# Side-chain replacements in a minibinder against a urease accessory protein

The target was a urease accessory protein from Nitrososphaerota, possibly a single domain of it.

Target sequence: MSDHEFHLMQLADSFFPSGMFGLSGGLESFVKSGRIRSRNDVLCFIQNQMNFQLVPFDCAVLSAVMNAAKKGDFAGAAAADNQCYSLKLIKEVRTASTRSGRQLLYCLVHMTNDRFAKKMYSQVETKRSAGTYPACLAVAANALGIPKKSAIRMMLYSYCVSVVGAAVRLGIISHIEGQGLLTQLARDVNSAKVRRNISELWQLTPLAEIMQMQHERAELRMFIT

Starting binder sequence: MKILTAEELEELVEKNHKQIEKYLDKFSDEEKKAYKKHKKEHMKDVREQNKRYEELLKEYKKE

Folding the sequences together gives this model.
Amino acid sequence: MSDHEFHLMQLADSFFPSGMFGLSGGLESFVKSGRIRSRNDVLCFIQNQMNFQLVPFDCAVLSAVMNAAKKGDFAGAAAADNQCYSLKLIKEVRTASTRSGRQLLYCLVHMTNDRFAKKMYSQVETKRSAGTYPACLAVAANALGIPKKSAIRMMLYSYCVSVVGAAVRLGIISHIEGQGLLTQLARDVNSAKVRRNISELWQLTPLAEIMQMQHERAELRMFIT
Amino acid sequence: MKILTAEELEELVEKNHKQIEKYLDKFSDEEKKAYKKHKKEHMKDVREQNKRYEELLKEYKKE
Repeated sequence: MSDHEFHLMQLADSFFPSGMFGLSGGLESFVKSGRIRSRNDVLCFIQNQMNFQLVPFDCAVLSAVMNAAKKGDFAGAAAADNQCYSLKLIKEVRTASTRSGRQLLYCLVHMTNDRFAKKMYSQVETKRSAGTYPACLAVAANALGIPKKSAIRMMLYSYCVSVVGAAVRLGIISHIEGQGLLTQLARDVNSAKVRRNISELWQLTPLAEIMQMQHERAELRMFIT
Repeated sequence: MKILTAEELEELVEKNHKQIEKYLDKFSDEEKKAYKKHKKEHMKDVREQNKRYEELLKEYKKE
């Protein structure tokens, strides 16, 4: 096992203190509204979010920040992070992203002596950088020698696990059905194509955006998102 | 990597909101009301973060 393969598993593991496993990715509101009732509904939800939210937006940010970190271009990394924060339309989503990103960086600076990571953490801790999760994961991947393609797949995998886990806890699917979904989603994760140009970040999930705005106002919530 | 001015970033944020607004007629009055509140909070958060980010950029220019 190569060194970066171990670190991939470390970052993706539920033991890692990023807070990712407390997130439903917007699923909870869809379930409460009756819009998601079945295994196939969960699958379609995840595929839609990956194709029209994560890949064109979060993954593009991760790619851009990894390029910047490799070159030592901290201004470029900070710019991509700020743009990522500003384009996350839902406060609950912005807060979850920056909370997870900050926790990841905190852990990272105790795992490595990478100068870029330490500078990024300092600026996030003093609130001069937002510290969005895609940006912080990119910094971590660079510090740990993780290839860009692997980092993208790990972020998409983590998303899939979070939503499938939420679906199990909400009673939509069984644990066994959840494993079947993850196996099926491996194809979508492996085939994802990330845009190279960050100058026009985009996302188009209007129903999910509206439902996540309602989740923030819900009186009873099982998940942070 | 392109670094947007605060004005350019706010314009991009507004452009993203306009994409959602094309679908608002398909949502309840309660959902529309929540959206408007969230948009106002979002623009405030963007402006606040941009002030801190601009301070960071000034620091980089001195280096």

All structures and binding outcomes here were computed, and none was checked by experiment.

## 1. F27V+D45V

F27V+D45V was predicted to bind worse than the starting binder, which remained the working design. In the binder's second helix, D45 had formed a salt bridge with target R94, whereas valine only rested against target Y85. In the loop between the helices, the smaller V27 kept target I210 but lost L207. Either loss could have been responsible.

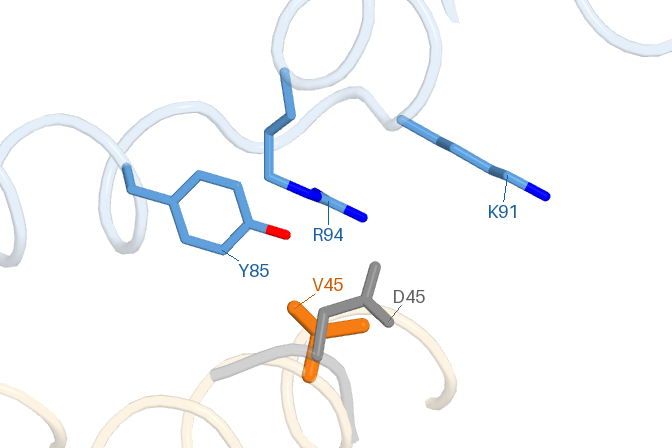
D45V beside target Y85, K91 and R94, with the old side chain gray, the new one orange and target residues blue. The close-ups each come from a single predicted structure, whose polar contacts are dashed; a bond that most other predictions lack is treated as absent in the text.

## 2. V13L+N50L

V13L+N50L brought a large predicted loss and was dropped. Position 13, in the binder's first helix, switched from target S86 to L87. In the second helix, N50 had hydrogen-bonded to target N82, but leucine, lacking a polar side chain, found no lasting partner. The two effects could not be separated.

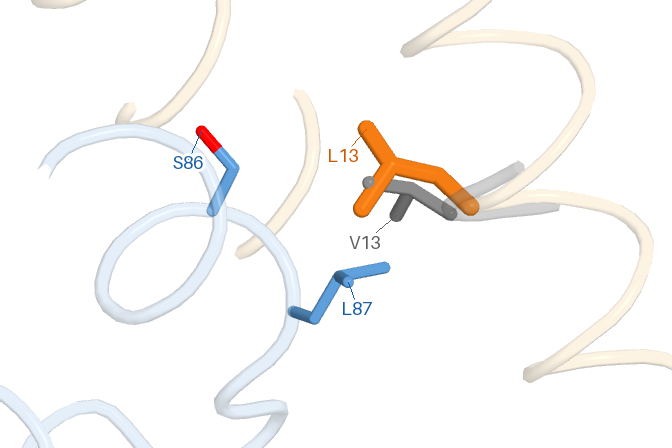
V13L with target S86 and L87.

## 3. E41R+E59S

E41R+E59S left predicted binding about level and was not kept. Arginine turned the binder's like-charge approach to target E216 into a salt bridge and also touched target K91. Farther along the second helix, serine gave up the salt bridge to target R128. The changes may have cancelled, or each may have mattered little.

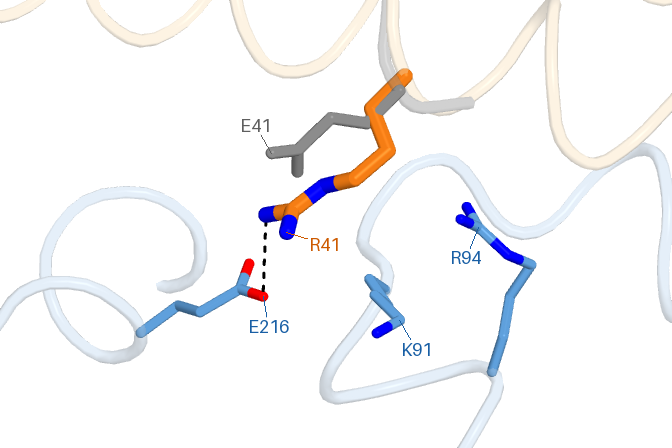
E41R with target K91, R94 and E216.

## 4. L12E+H42N

L12E+H42N gave a predicted gain and became the working design. In the first helix, glutamate lay against target L87 as leucine had. In the second, H42 had touched target L89 and R94 and hydrogen-bonded to the S86 backbone; asparagine instead hydrogen-bonded to R94. A compact amide may suit this polar site, although the binder's N-terminal backbone also gained hydrogen bonds to target Q83 and S199.

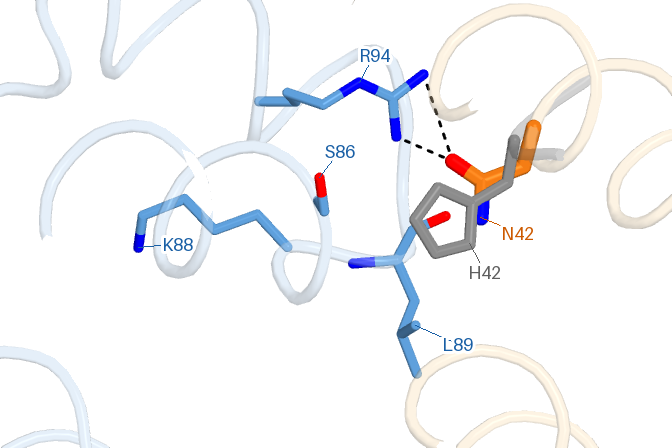
H42N with target S86, K88, L89 and R94.

## 5. N16R+H38A

N16R+H38A was computed to be roughly neutral and was set aside. In the first helix, R16 exchanged a hydrogen bond to target Q203 for a salt bridge with target E209. In the second, A38 stayed against target M213 but lost histidine's hydrogen bonds to target E216 and the L89 backbone.

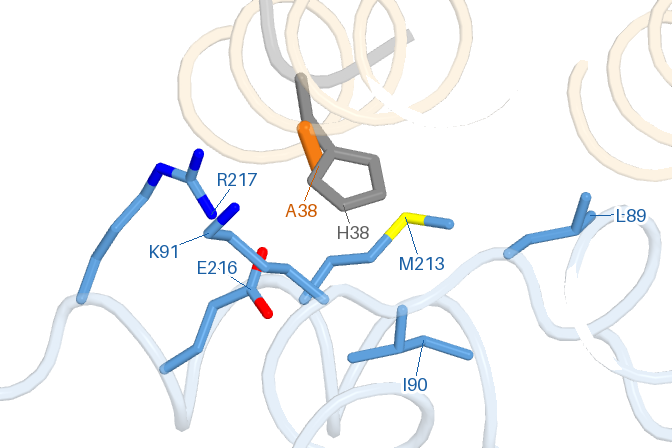
H38A with target L89, I90, M213 and E216.

## 6. L24F+F27G

Predicted binding was weaker with L24F+F27G, which was discarded. Binder position 24, in the first helix, touched target I210 with either side chain, while G27 lost its hold on that residue. The new ring apparently could not substitute for the old one, and glycine may also have loosened the loop.

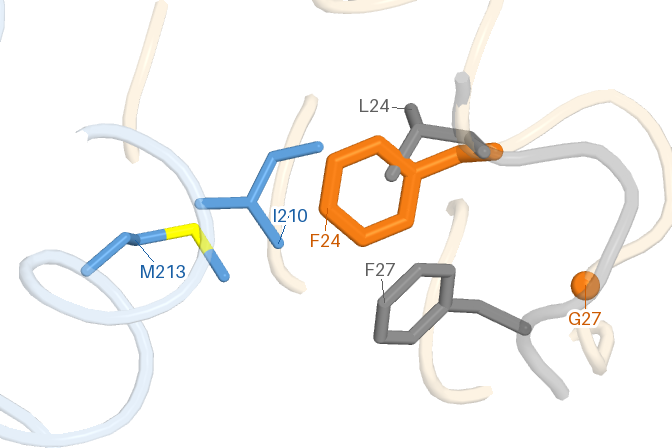
F27G and L24F with target I210 and M213, the old binder superimposed on the new pose.

## 7. L56F

L56F was predicted to bind far worse and was rejected. Late in the second helix, phenylalanine retained leucine's partners, target Q123 and R128, and added target F74 and A78. These contacts did not explain the loss, though the rigid ring may have fitted poorly.

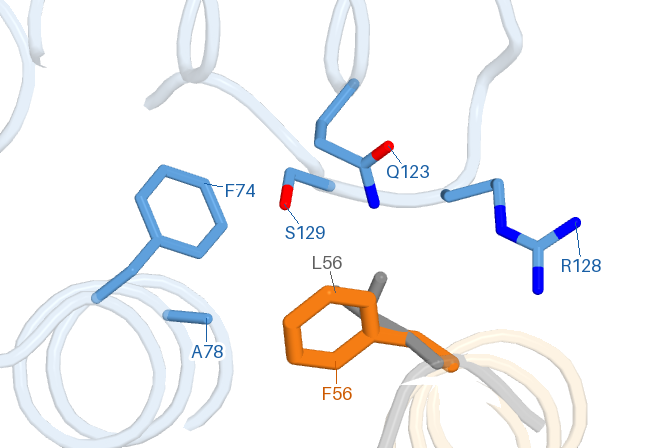
L56F with target F74, A78, Q123 and R128.

## 8. Y53N

Y53N made little predicted difference and was not adopted. This second-helix tyrosine had covered target A78, A79 and N82, of which asparagine reached only N82. The ring thus seemed dispensable, perhaps helped by a new contact between binder L57 and target A75.

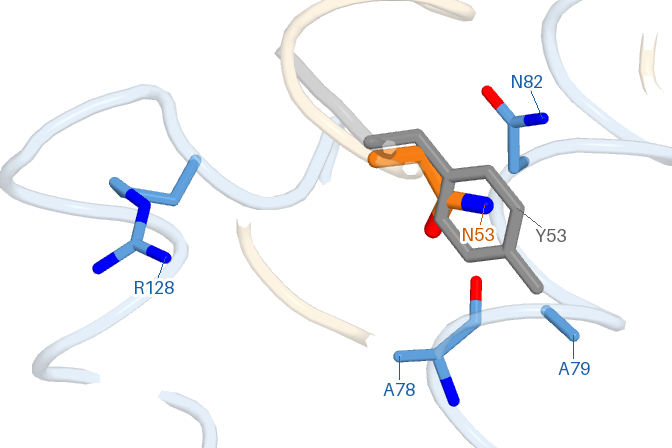
Y53N with target A78, A79 and N82.

## 9. H38A

H38A alone was computed to be favorable and entered the working design. Alanine again kept target M213 while giving up target I90 and the hydrogen bonds to E216 and the L89 backbone. Accommodating histidine may have cost more than those bonds repaid. Since mutant 5 had the same background, N16R had probably masked this benefit despite its salt bridge.

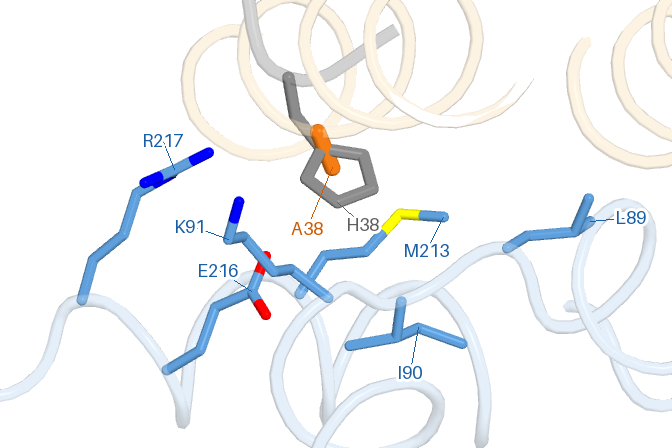
H38A with target L89, I90, M213, E216 and R217.

## 10. N16Q+Q19E

N16Q+Q19E produced a predicted loss and was abandoned. The longer Q16 kept the hydrogen bond to target Q203 but moved from target L87 and L89 toward L204. One helical turn away, E19 touched target L204 as glutamine had. Either the shifted amide or a charge beside leucine could have been costly.

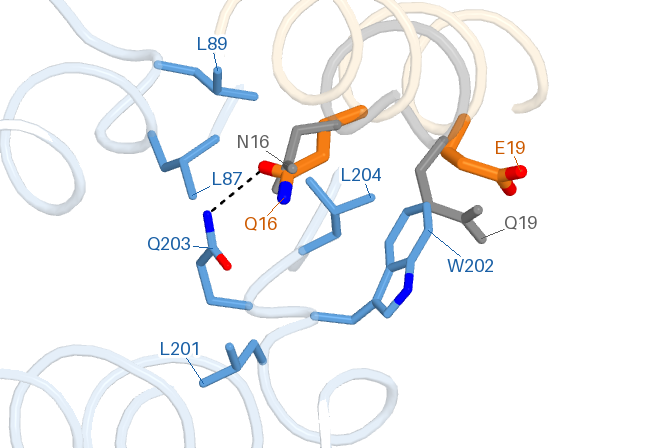
N16Q and Q19E with target L87, L89, Q203 and L204.

## 11. F27L+D45E

F27L+D45E was computed to be unfavorable, so the working design stood. Binder L27 held target I210 but not L207. Binder E45 preserved the salt bridges that aspartate by then made with target K91 and R94, but lost its packing against Y85 and R94. Conserving hydrophobicity and charge was apparently not enough without the matching shape.

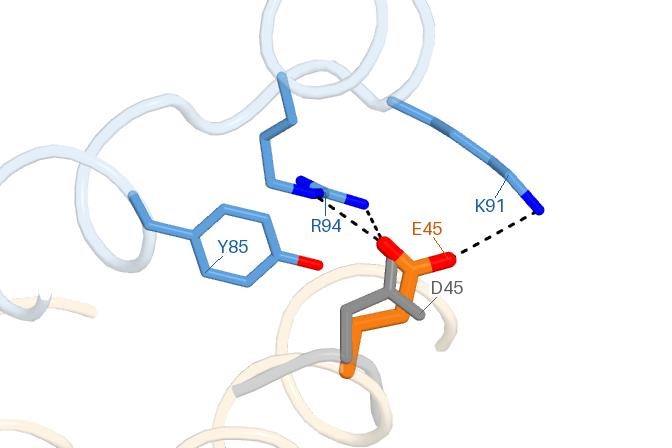
D45E with target Y85, K91 and R94.

## 12. M1I+E30F

With M1I+E30F, predicted binding was essentially unchanged, and neither replacement was retained. At the binder's N-terminus, isoleucine kept target A64 and A80 but lost Q83 and L201. In the second helix, F30 settled against target Q214, which glutamate had only grazed.

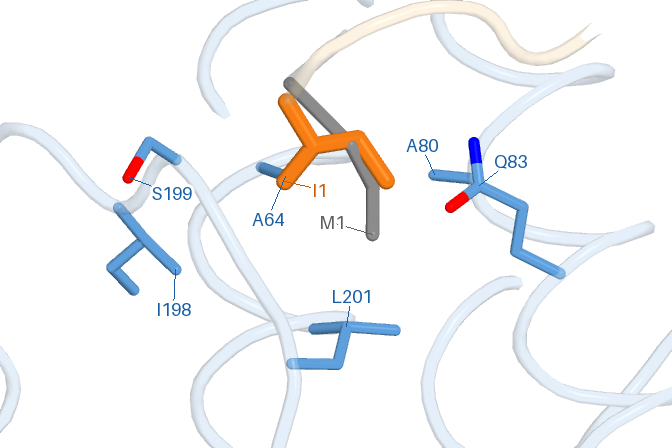
M1I with target A64, A80, Q83 and L201.

## 13. I20M+R52G

I20M+R52G was predicted to bind better and was carried forward. In the first helix, M20 kept target I210 and traded L89 and E209 for P206. Its flexible, unbranched chain may have followed this nonpolar surface better. In the second helix, G52 largely withdrew from target K127, possibly relieving repulsion between positive charges. Neither replacement was tested alone.

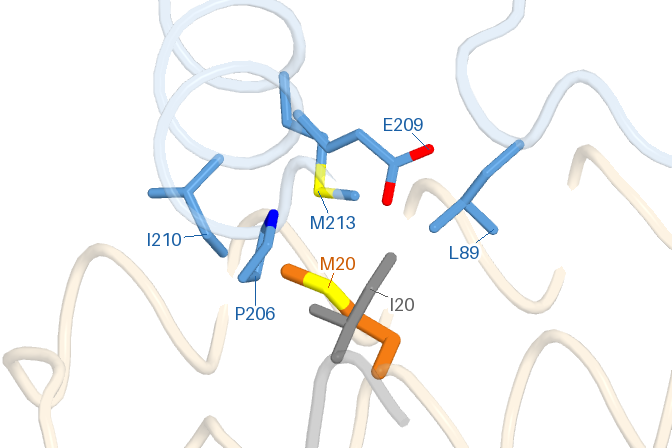
I20M with target L89, P206, E209 and I210.

## 14. L4M

L4M had no appreciable predicted effect and was left out. In the binder's N-terminal loop, both side chains merely brushed target Q83, which presumably left little to gain or lose.

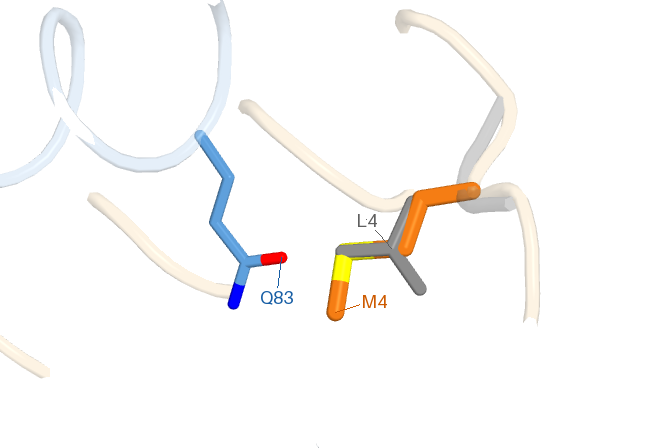
L4M with target Q83.

## 15. V13L+E59D

For V13L+E59D, predicted binding was weaker, and the mutant was dropped. Binder V13 had sat against target S86, whereas leucine only skimmed S86, L87 and L89. The shorter D59 kept the salt bridge to target R128 but no longer packed against it. V13L had also appeared in mutant 2, suggesting, without proving, a preference for valine.

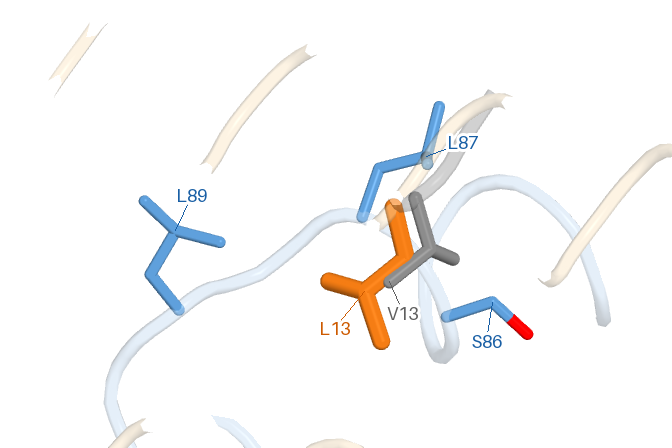
V13L with target S86, L87 and L89.

## 16. F27V+D45Y

F27V+D45Y caused a large predicted loss and was rejected. Binder V27 again lost target L207. Binder Y45 lay against target Y85, S86 and R94 and hydrogen-bonded to the Y85 backbone, but the salt bridges to K91 and R94 disappeared. The binder also shifted on the target, possibly to accommodate the ring.

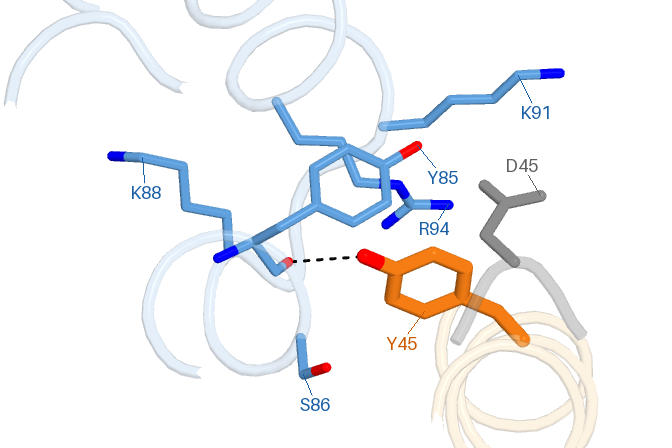
D45Y with target Y85, S86, K91 and R94.

## The final design and what the predictions favor

Mutant 13 was the best overall. It carried L12E+I20M+H38A+H42N+R52G and was predicted to bind far better than the starting binder, with a confidently modelled interface.

Final binder sequence: MKILTAEELEEEVEKNHKQMEKYLDKFSDEEKKAYKKAKKENMKDVREQNKGYEELLKEYKKE

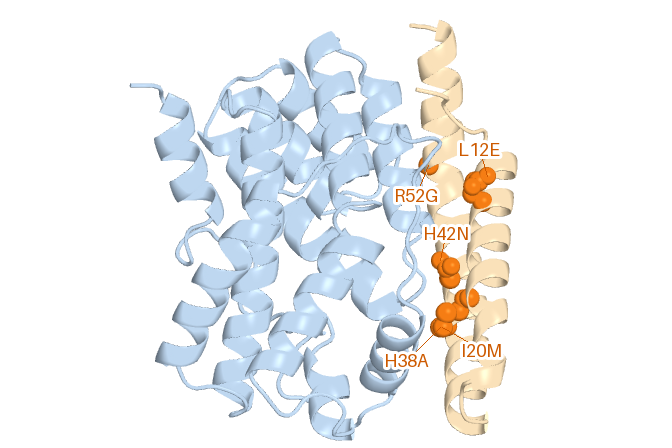
The final complex, with the target pale blue, the binder pale orange and side chains that differ from the start as orange spheres.

The predictions favored nonpolar cover for target P206, L207, I210 and M213, supplied by binder M20, F27 and a small A38. Of the retained replacements, only H38A was isolated. Facing the target's basic residues, they favored acids of suitable length: binder D45 for K91 and R94, and binder E59 for R128. Around target S86 and L87, they favored compact side chains, with binder N16 and N42 hydrogen-bonding to the backbone and V13 packing alongside.

The clearest thing to avoid was phenylalanine in place of binder L56. Shrinking F27, replacing D45, enlarging V13 and introducing N50L or N16Q+Q19E also accompanied predicted losses, though always in paired replacements. Added contacts alone were a poor guide to predicted binding, and side-chain size and shape appeared to matter as much as charge.